The target was elongation factor 1-beta from Thermoproteaceae: MSAEVALVYRVLPDSAEVNIEKLKNDVINKLAPKYKVDKVEVEEIGFGIKALRLYIRMPESDEYSSDEIEELLRSVEGVGGYELEYFSRLSF

The starting design was a 68-residue minibinder: SPAEEAARALFRLNPRLFERRYERAREWLRAGDRERGERETVRELRRDFGDENAPRIERAAALLFAQQ

Predicted starting complex, target first:
């Protein structure tokens, strides 16, 4: 059975002034045509700064990659950084 | 607060590096090594952000290590 991959990305705004709810929506909209975002958590990281944790699923295939996800994230205004926190093959 | 403003200024300069050092500072706090952790955090931040940011770095580190 074709497996899926689950990824968790932490996404940082580029400043404390970024509206985190707007950033969340922009990121989801940028990814959603190809990459399904199952859940987004908003986390406090201190100093009035919030970050996002994105839970993404994608097929395990050559057409889907973390490199492309990161390129898409870089293209969203207000993203200051990202890091892959977790990766797991989903098997049945 | 001025310390919060200093932390936010460093974050704006490089969010990813600042968060990485913040997470490392939290590791020192969990270990109970507050005084050593603060010194090491200042050293690392000066290396990352440059000595021209030393006043901001010292204020931000003091804030990080004043937390429970």
């Amino acid at each position: 059975m074709s497996a899926e991959v689950a990824l968790v990305y932490r996404v940082l705004p580029d400043s404390a002034e970024v509206n985190i709810e707007k950033l969340k929506n922009d990121v989801i909209n940028k990814l959603a045509p190809k990459y399904k975002v199952d859940k987004v958590e908003v986390e406090e990281i201190g100093f009035g700064i919030k970050a996002l944790r994105l839970y993404i699923r994608m097929p395990e295939s050559d057409e889907y990659s973390s490199d492309e996800i990161e390129e898409l994230l870089r293209s969203v205004e207000g993203v200051g950084g990202y890091e892959l926190e977790y990766f797991s093959r989903l098997s049945f | 607060s001025p310390a919060e403003e200093a932390a936010r200024a460093l974050f704006r300069l490089n969010p990813r590096l600042f968060e990485r050092r913040y997470e490392r500072a939290r590791e020192w706090l969990r270990a109970g090594d507050r005084e050593r952790g603060e010194r090491e955090t200042v050293r690392e931040l000066r290396r990352d952000f440059g000595d021209e940011n030393a006043p901001r770095i010292e204020r931000a580190a003091a804030l990080l290590f004043a937390q429970q």

The site centered on two stretches of the target. One ran from Arg10, Leu12 and Pro13 on a strand into a loop spanning Asp14 to Glu17, with Gly80 nearby. The other presented the hydrophobic Ile45 and Ile49, with Phe47 in the loop between them. The binder met these surfaces with helices 1, 2 and 4. All structures and binding effects here were computed, and none was tested by experiment. Each variant was made from and compared with the reference, meaning the best design up to that point.

The first variant changed proline 15 to threonine in binder helix 2, where the proline lay against target Leu12, Asp14 and Gly80. Computed binding went down. The variant could not be placed reliably on the target, so its contacts were unknown, but the compact, rigid proline ring may have suited this spot better.

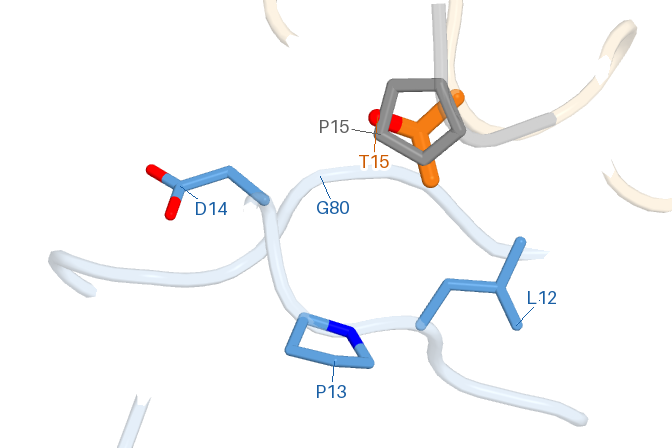
Proline 15 to threonine, overlaid on the reference pose near target Leu12, Asp14 and Gly80, with the old side chain gray, the new one orange and target residues blue. Throughout, dashed lines are the polar contacts of just the one model drawn; a bond that most other predictions lack is treated as absent in the text.

Glutamine 67 to valine altered a binder loop residue that only grazed target Phe47. Predicted binding stayed about the same, and the reference was retained. The valine made no consistent contact, suggesting that this position contributed little.

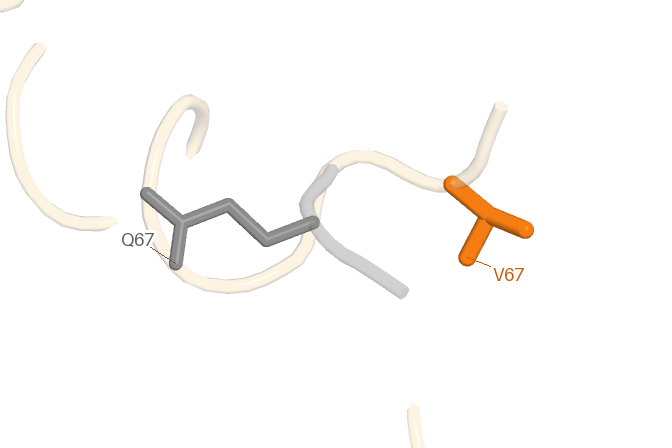
Glutamine 67 to valine, with the old binder overlaid on the new pose and no target residue close enough to show.

In binder helix 4, leucine 63 to alanine shortened a side chain resting on target Phe47. The calculation favored it, and it became the reference. Alanine still touched Phe47, so the smaller group may have let the ring settle more comfortably while keeping a nonpolar neighbor.

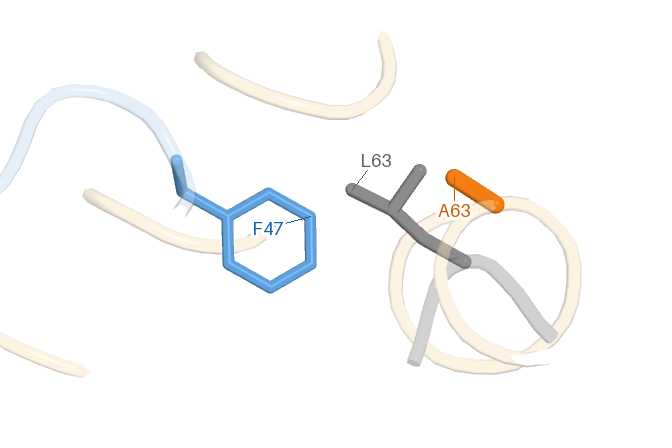
Leucine 63 to alanine beside target Phe47.

The next variant combined arginine 8 to threonine in helix 1 with tyrosine 22 to glutamine in helix 2. The arginine had touched target Ala16 and Ile49 and hydrogen-bonded to the Phe47 backbone, while the tyrosine had covered target Ile45, Gly46 and Phe47. The result was a large predicted loss. No dependable binding arrangement emerged. Shorter reach at position 8 or lost aromatic surface at 22 could each have contributed.

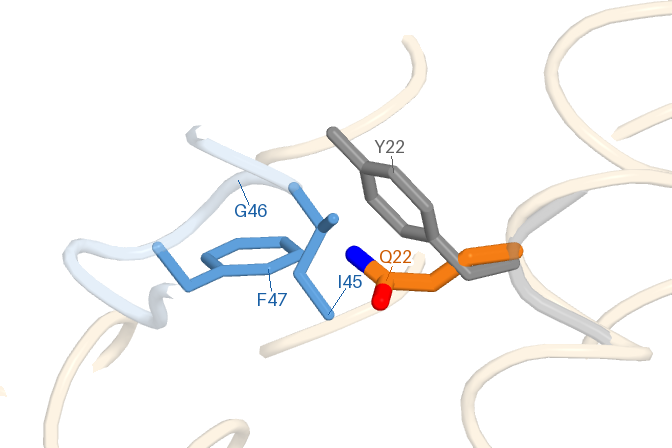
Tyrosine 22 to glutamine, overlaid on the reference pose near target Ile45, Gly46 and Phe47.

Proline 15 to leucine was paired with glutamate 19 to glutamine, also in helix 2. The proline had met target Leu12, Asp14 and Gly80, and the glutamate had touched Leu12 and formed a salt bridge with target Arg10. Computed binding fell sharply. The variant's placement was uncertain, and the effects of the two replacements could not be separated.

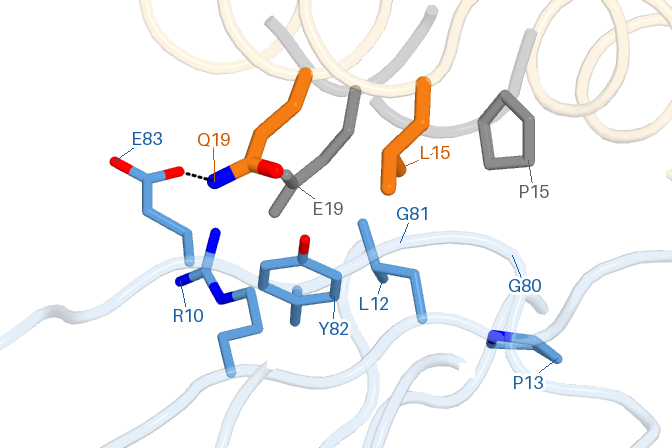
Proline 15 to leucine and glutamate 19 to glutamine near target Arg10, Leu12 and Gly80.

Glutamate 19 to valine put a small hydrophobic group where the acid had met target Arg10 and Leu12. This brought a large predicted gain and was carried forward. The salt bridge was gone, but valine contacted target Leu12 and Ile45, and binder Phe18 took over from binder Arg8 in touching target Ile49. Nonpolar contact here was probably worth more than a charge pair that was costly to strip of water.

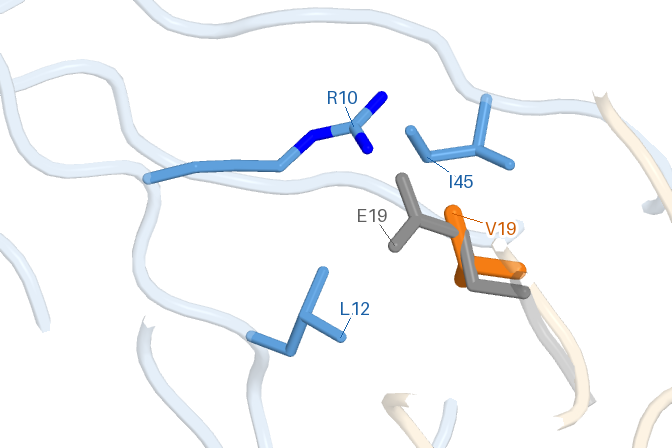
Glutamate 19 to valine among target Arg10, Leu12 and Ile45.

Phenylalanine 11 to tyrosine in helix 1 came together with proline 15 to glutamate. The phenylalanine had sat among target Pro13, Ser15 and Ile49, and the proline against target Leu12 and Gly80. The pair was strongly disfavored by the calculation. Both new residues kept those contacts, with tyrosine adding a hydrogen bond to the target Pro13 backbone and glutamate reaching target Asp14. Binder Arg16 and Phe18 lost contact with target Gly81 and Ile49, respectively. Burying a hydroxyl or bringing two acids together may have outweighed the added bond.

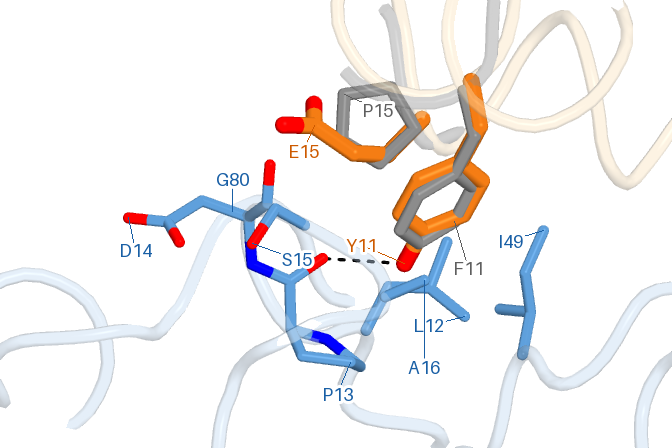
Phenylalanine 11 to tyrosine and proline 15 to glutamate near target Pro13, Asp14, Ile49 and Gly80.

Arginine 12 to valine, in helix 1, was tried with alanine 63 to threonine. The arginine had formed a salt bridge with target Glu17, and the alanine had touched target Phe47. Computed binding dropped steeply. Valine met target Ser15 but could not replace the charge pair, and threonine had no stable contact, so either loss might have been responsible.

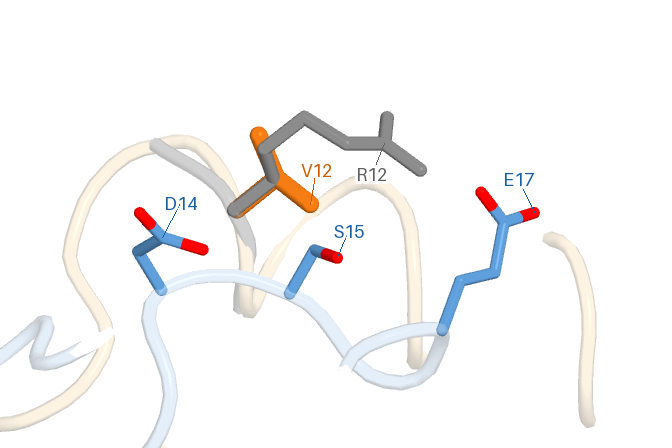
Arginine 12 to valine near target Asp14, Ser15 and Glu17.

Alanine 60 to phenylalanine enlarged a helix 4 residue that had scarcely reached target Phe47. The prediction was essentially unchanged, so the reference stood. The new ring and binder Ala3 both contacted target Phe47, but binder Arg8 lost its hydrogen bond to that residue's backbone, perhaps canceling the benefit.

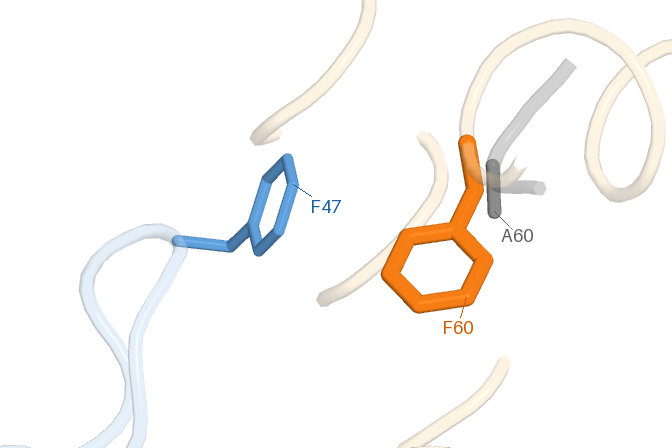
Alanine 60 to phenylalanine beside target Phe47.

Alanine 60 to phenylalanine was then combined with arginine 8 to glutamine, replacing a residue that had touched target Ala16 and hydrogen-bonded to the Phe47 backbone. Computed binding went up, and both replacements entered the reference. Glutamine kept both interactions and also reached target Ile49. Binder Phe60 and Ala3 met target Phe47, while binder Phe11 and Arg12 gained contacts with target Leu12 and Ser15, respectively. Since Phe60 alone had been neutral, glutamine appeared to make the difference in this setting, possibly by letting the backbone bond coexist with the added ring.

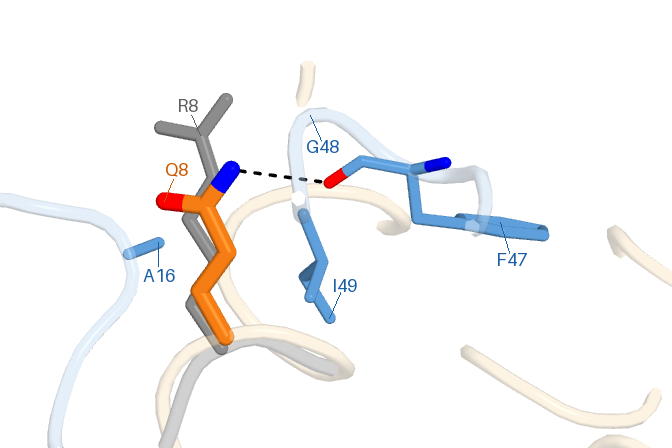
Arginine 8 to glutamine near target Ala16, Phe47, Gly48 and Ile49.

Proline 15 to isoleucine returned to the position facing target Leu12, Asp14 and Gly80. It gave a predicted loss. Isoleucine kept the same neighbors, but the newly gained contacts of binder Phe11 and Arg12 disappeared. Proline may have shaped the start of helix 2 in a way that hydrophobicity alone could not reproduce.

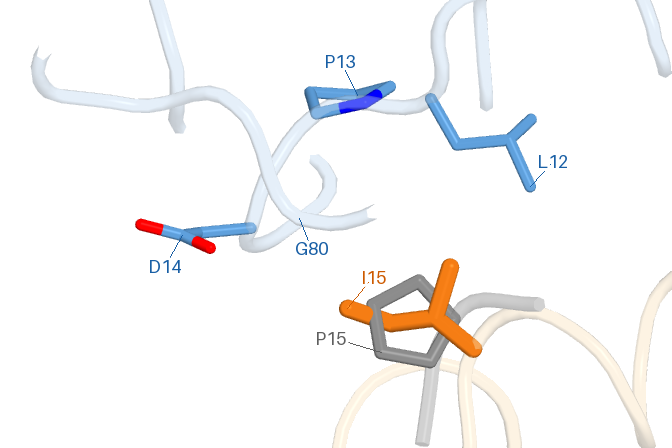
Proline 15 to isoleucine near target Leu12, Asp14 and Gly80.

Phenylalanine 11 to leucine and phenylalanine 18 to methionine removed two binder rings. The first had contacted target Leu12, Pro13, Ser15 and Ile49, and the second, in helix 2, had leaned on Ile49. The calculation heavily disfavored this variant. Leucine touched target Asp14, Ser15 and Ile49 but missed Leu12 and Pro13, and methionine found no lasting partner. Binder Pro15 also lost target Leu12 and binder Tyr22 lost target Phe47, suggesting wider loosening.

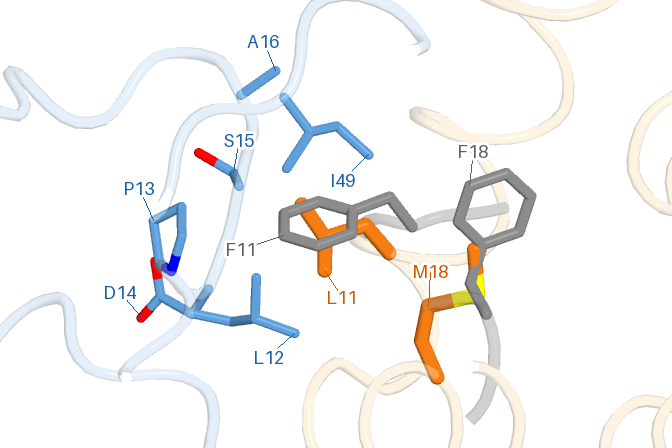
Phenylalanine 11 to leucine and phenylalanine 18 to methionine near target Leu12, Pro13, Ser15 and Ile49.

Phenylalanine 11 to leucine was also made alone, from the same starting contacts. The predicted loss was again large. Leucine once more traded target Leu12 and Pro13 for Asp14, and new helix 2 contacts with target Gly81, Tyr82 and Glu83 did not compensate. This replacement was damaging by itself, probably because spanning the two target stretches took a broad, flat ring.

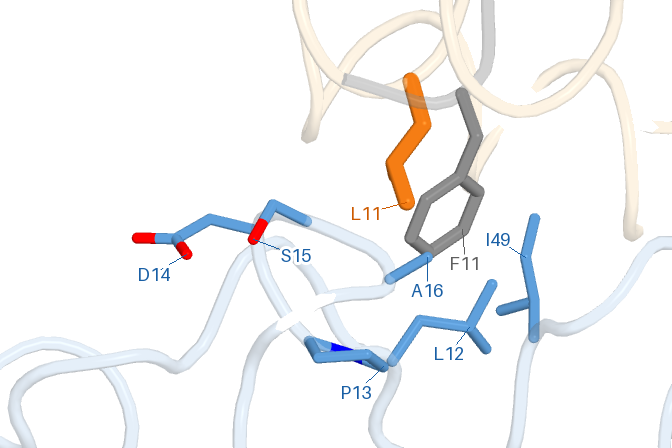
Phenylalanine 11 to leucine near target Leu12, Pro13, Asp14 and Ile49.

Alanine 3 to phenylalanine added bulk where helix 1 touched target Phe47. Computed binding declined. The new ring still met Phe47, but binder Phe18 shifted from target Ile49 to Phe47, binder Arg12 left target Ser15, and binder Tyr22 lost a hydrogen bond to the target Ile45 backbone. Crowding may have displaced the binder.

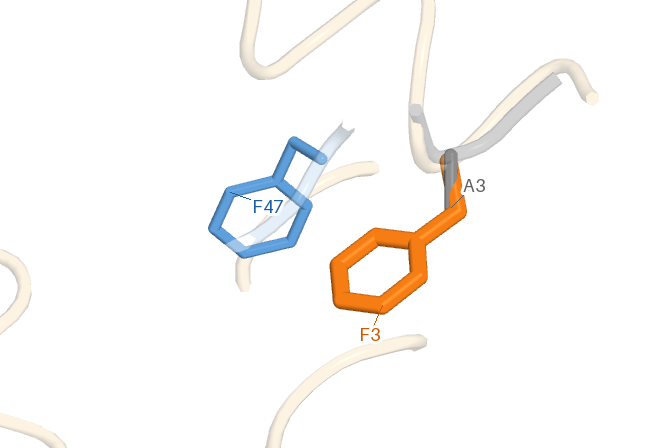
Alanine 3 to phenylalanine beside target Phe47.

Phenylalanine 60 to serine exchanged the helix 4 ring lying against target Phe47 for a small polar group. It was disfavored by the calculation. Serine hardly reached Phe47, and binder Ala3 and Phe11 lost target Phe47 and Leu12, respectively. With binder Gln8 present, the ring thus seemed to help seat the interface.

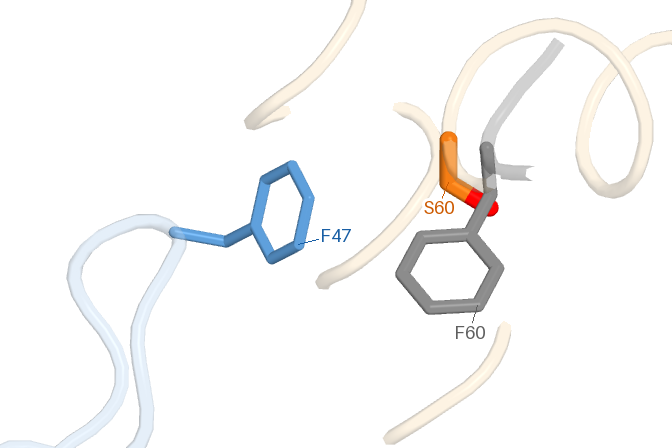
Phenylalanine 60 to serine beside target Phe47.

Phenylalanine 11 to leucine was next joined by tyrosine 22 to tryptophan. The phenylalanine had bridged target Leu12, Pro13, Ser15 and Ile49, while the tyrosine had touched target Ile45 and Phe47 and hydrogen-bonded to the Ile45 backbone. A large predicted loss followed. Leucine shifted as before, and tryptophan met target Arg10 and Ile45 without the hydrogen bond or Phe47 contact. Because the leucine was so costly alone, tryptophan's own effect remained unclear.

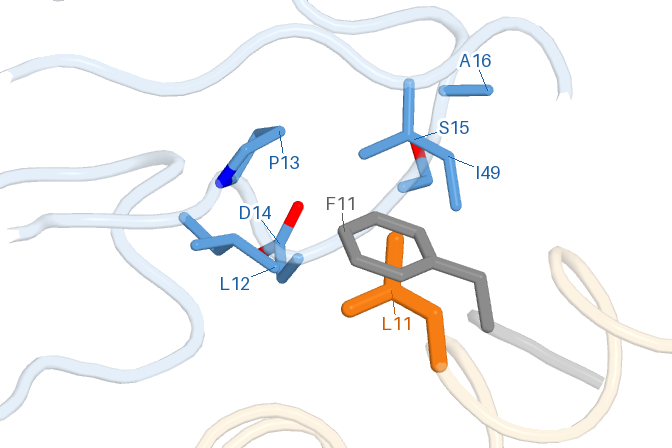
Phenylalanine 11 to leucine near target Leu12, Pro13, Ser15 and Ile49.

The best design overall carried arginine 8 to glutamine, glutamate 19 to valine, alanine 60 to phenylalanine and leucine 63 to alanine. Its interface was modeled with confidence, and its predicted binding was far better than that of the start.

Its sequence was: SPAEEAAQALFRLNPRLFVRRYERAREWLRAGDRERGERETVRELRRDFGDENAPRIERFAAALFAQQ

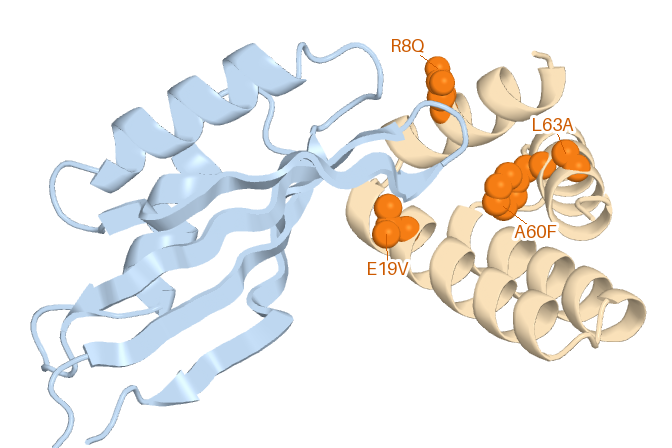
The final complex, with the target pale blue, the binder pale orange and side chains that differ from the start as orange spheres.

For this target, the predictions favored a largely nonpolar binder face: phenylalanine at 11 reaching from target Leu12 and Pro13 to Ile49, proline at 15, and valine rather than glutamate at 19. Around target Phe47, they favored small alanines at binder positions 3 and 63, with a ring at 60 accompanied by glutamine at 8 for the backbone hydrogen bond. The best design also kept binder Phe18 against target Ile49, binder Tyr22 bonded to the target Ile45 backbone and binder Arg12 paired with target Glu17, although none of these was varied alone. The predictions argued against leucine at 11, replacing the proline at 15, adding a ring at 3 or shrinking 60 to serine.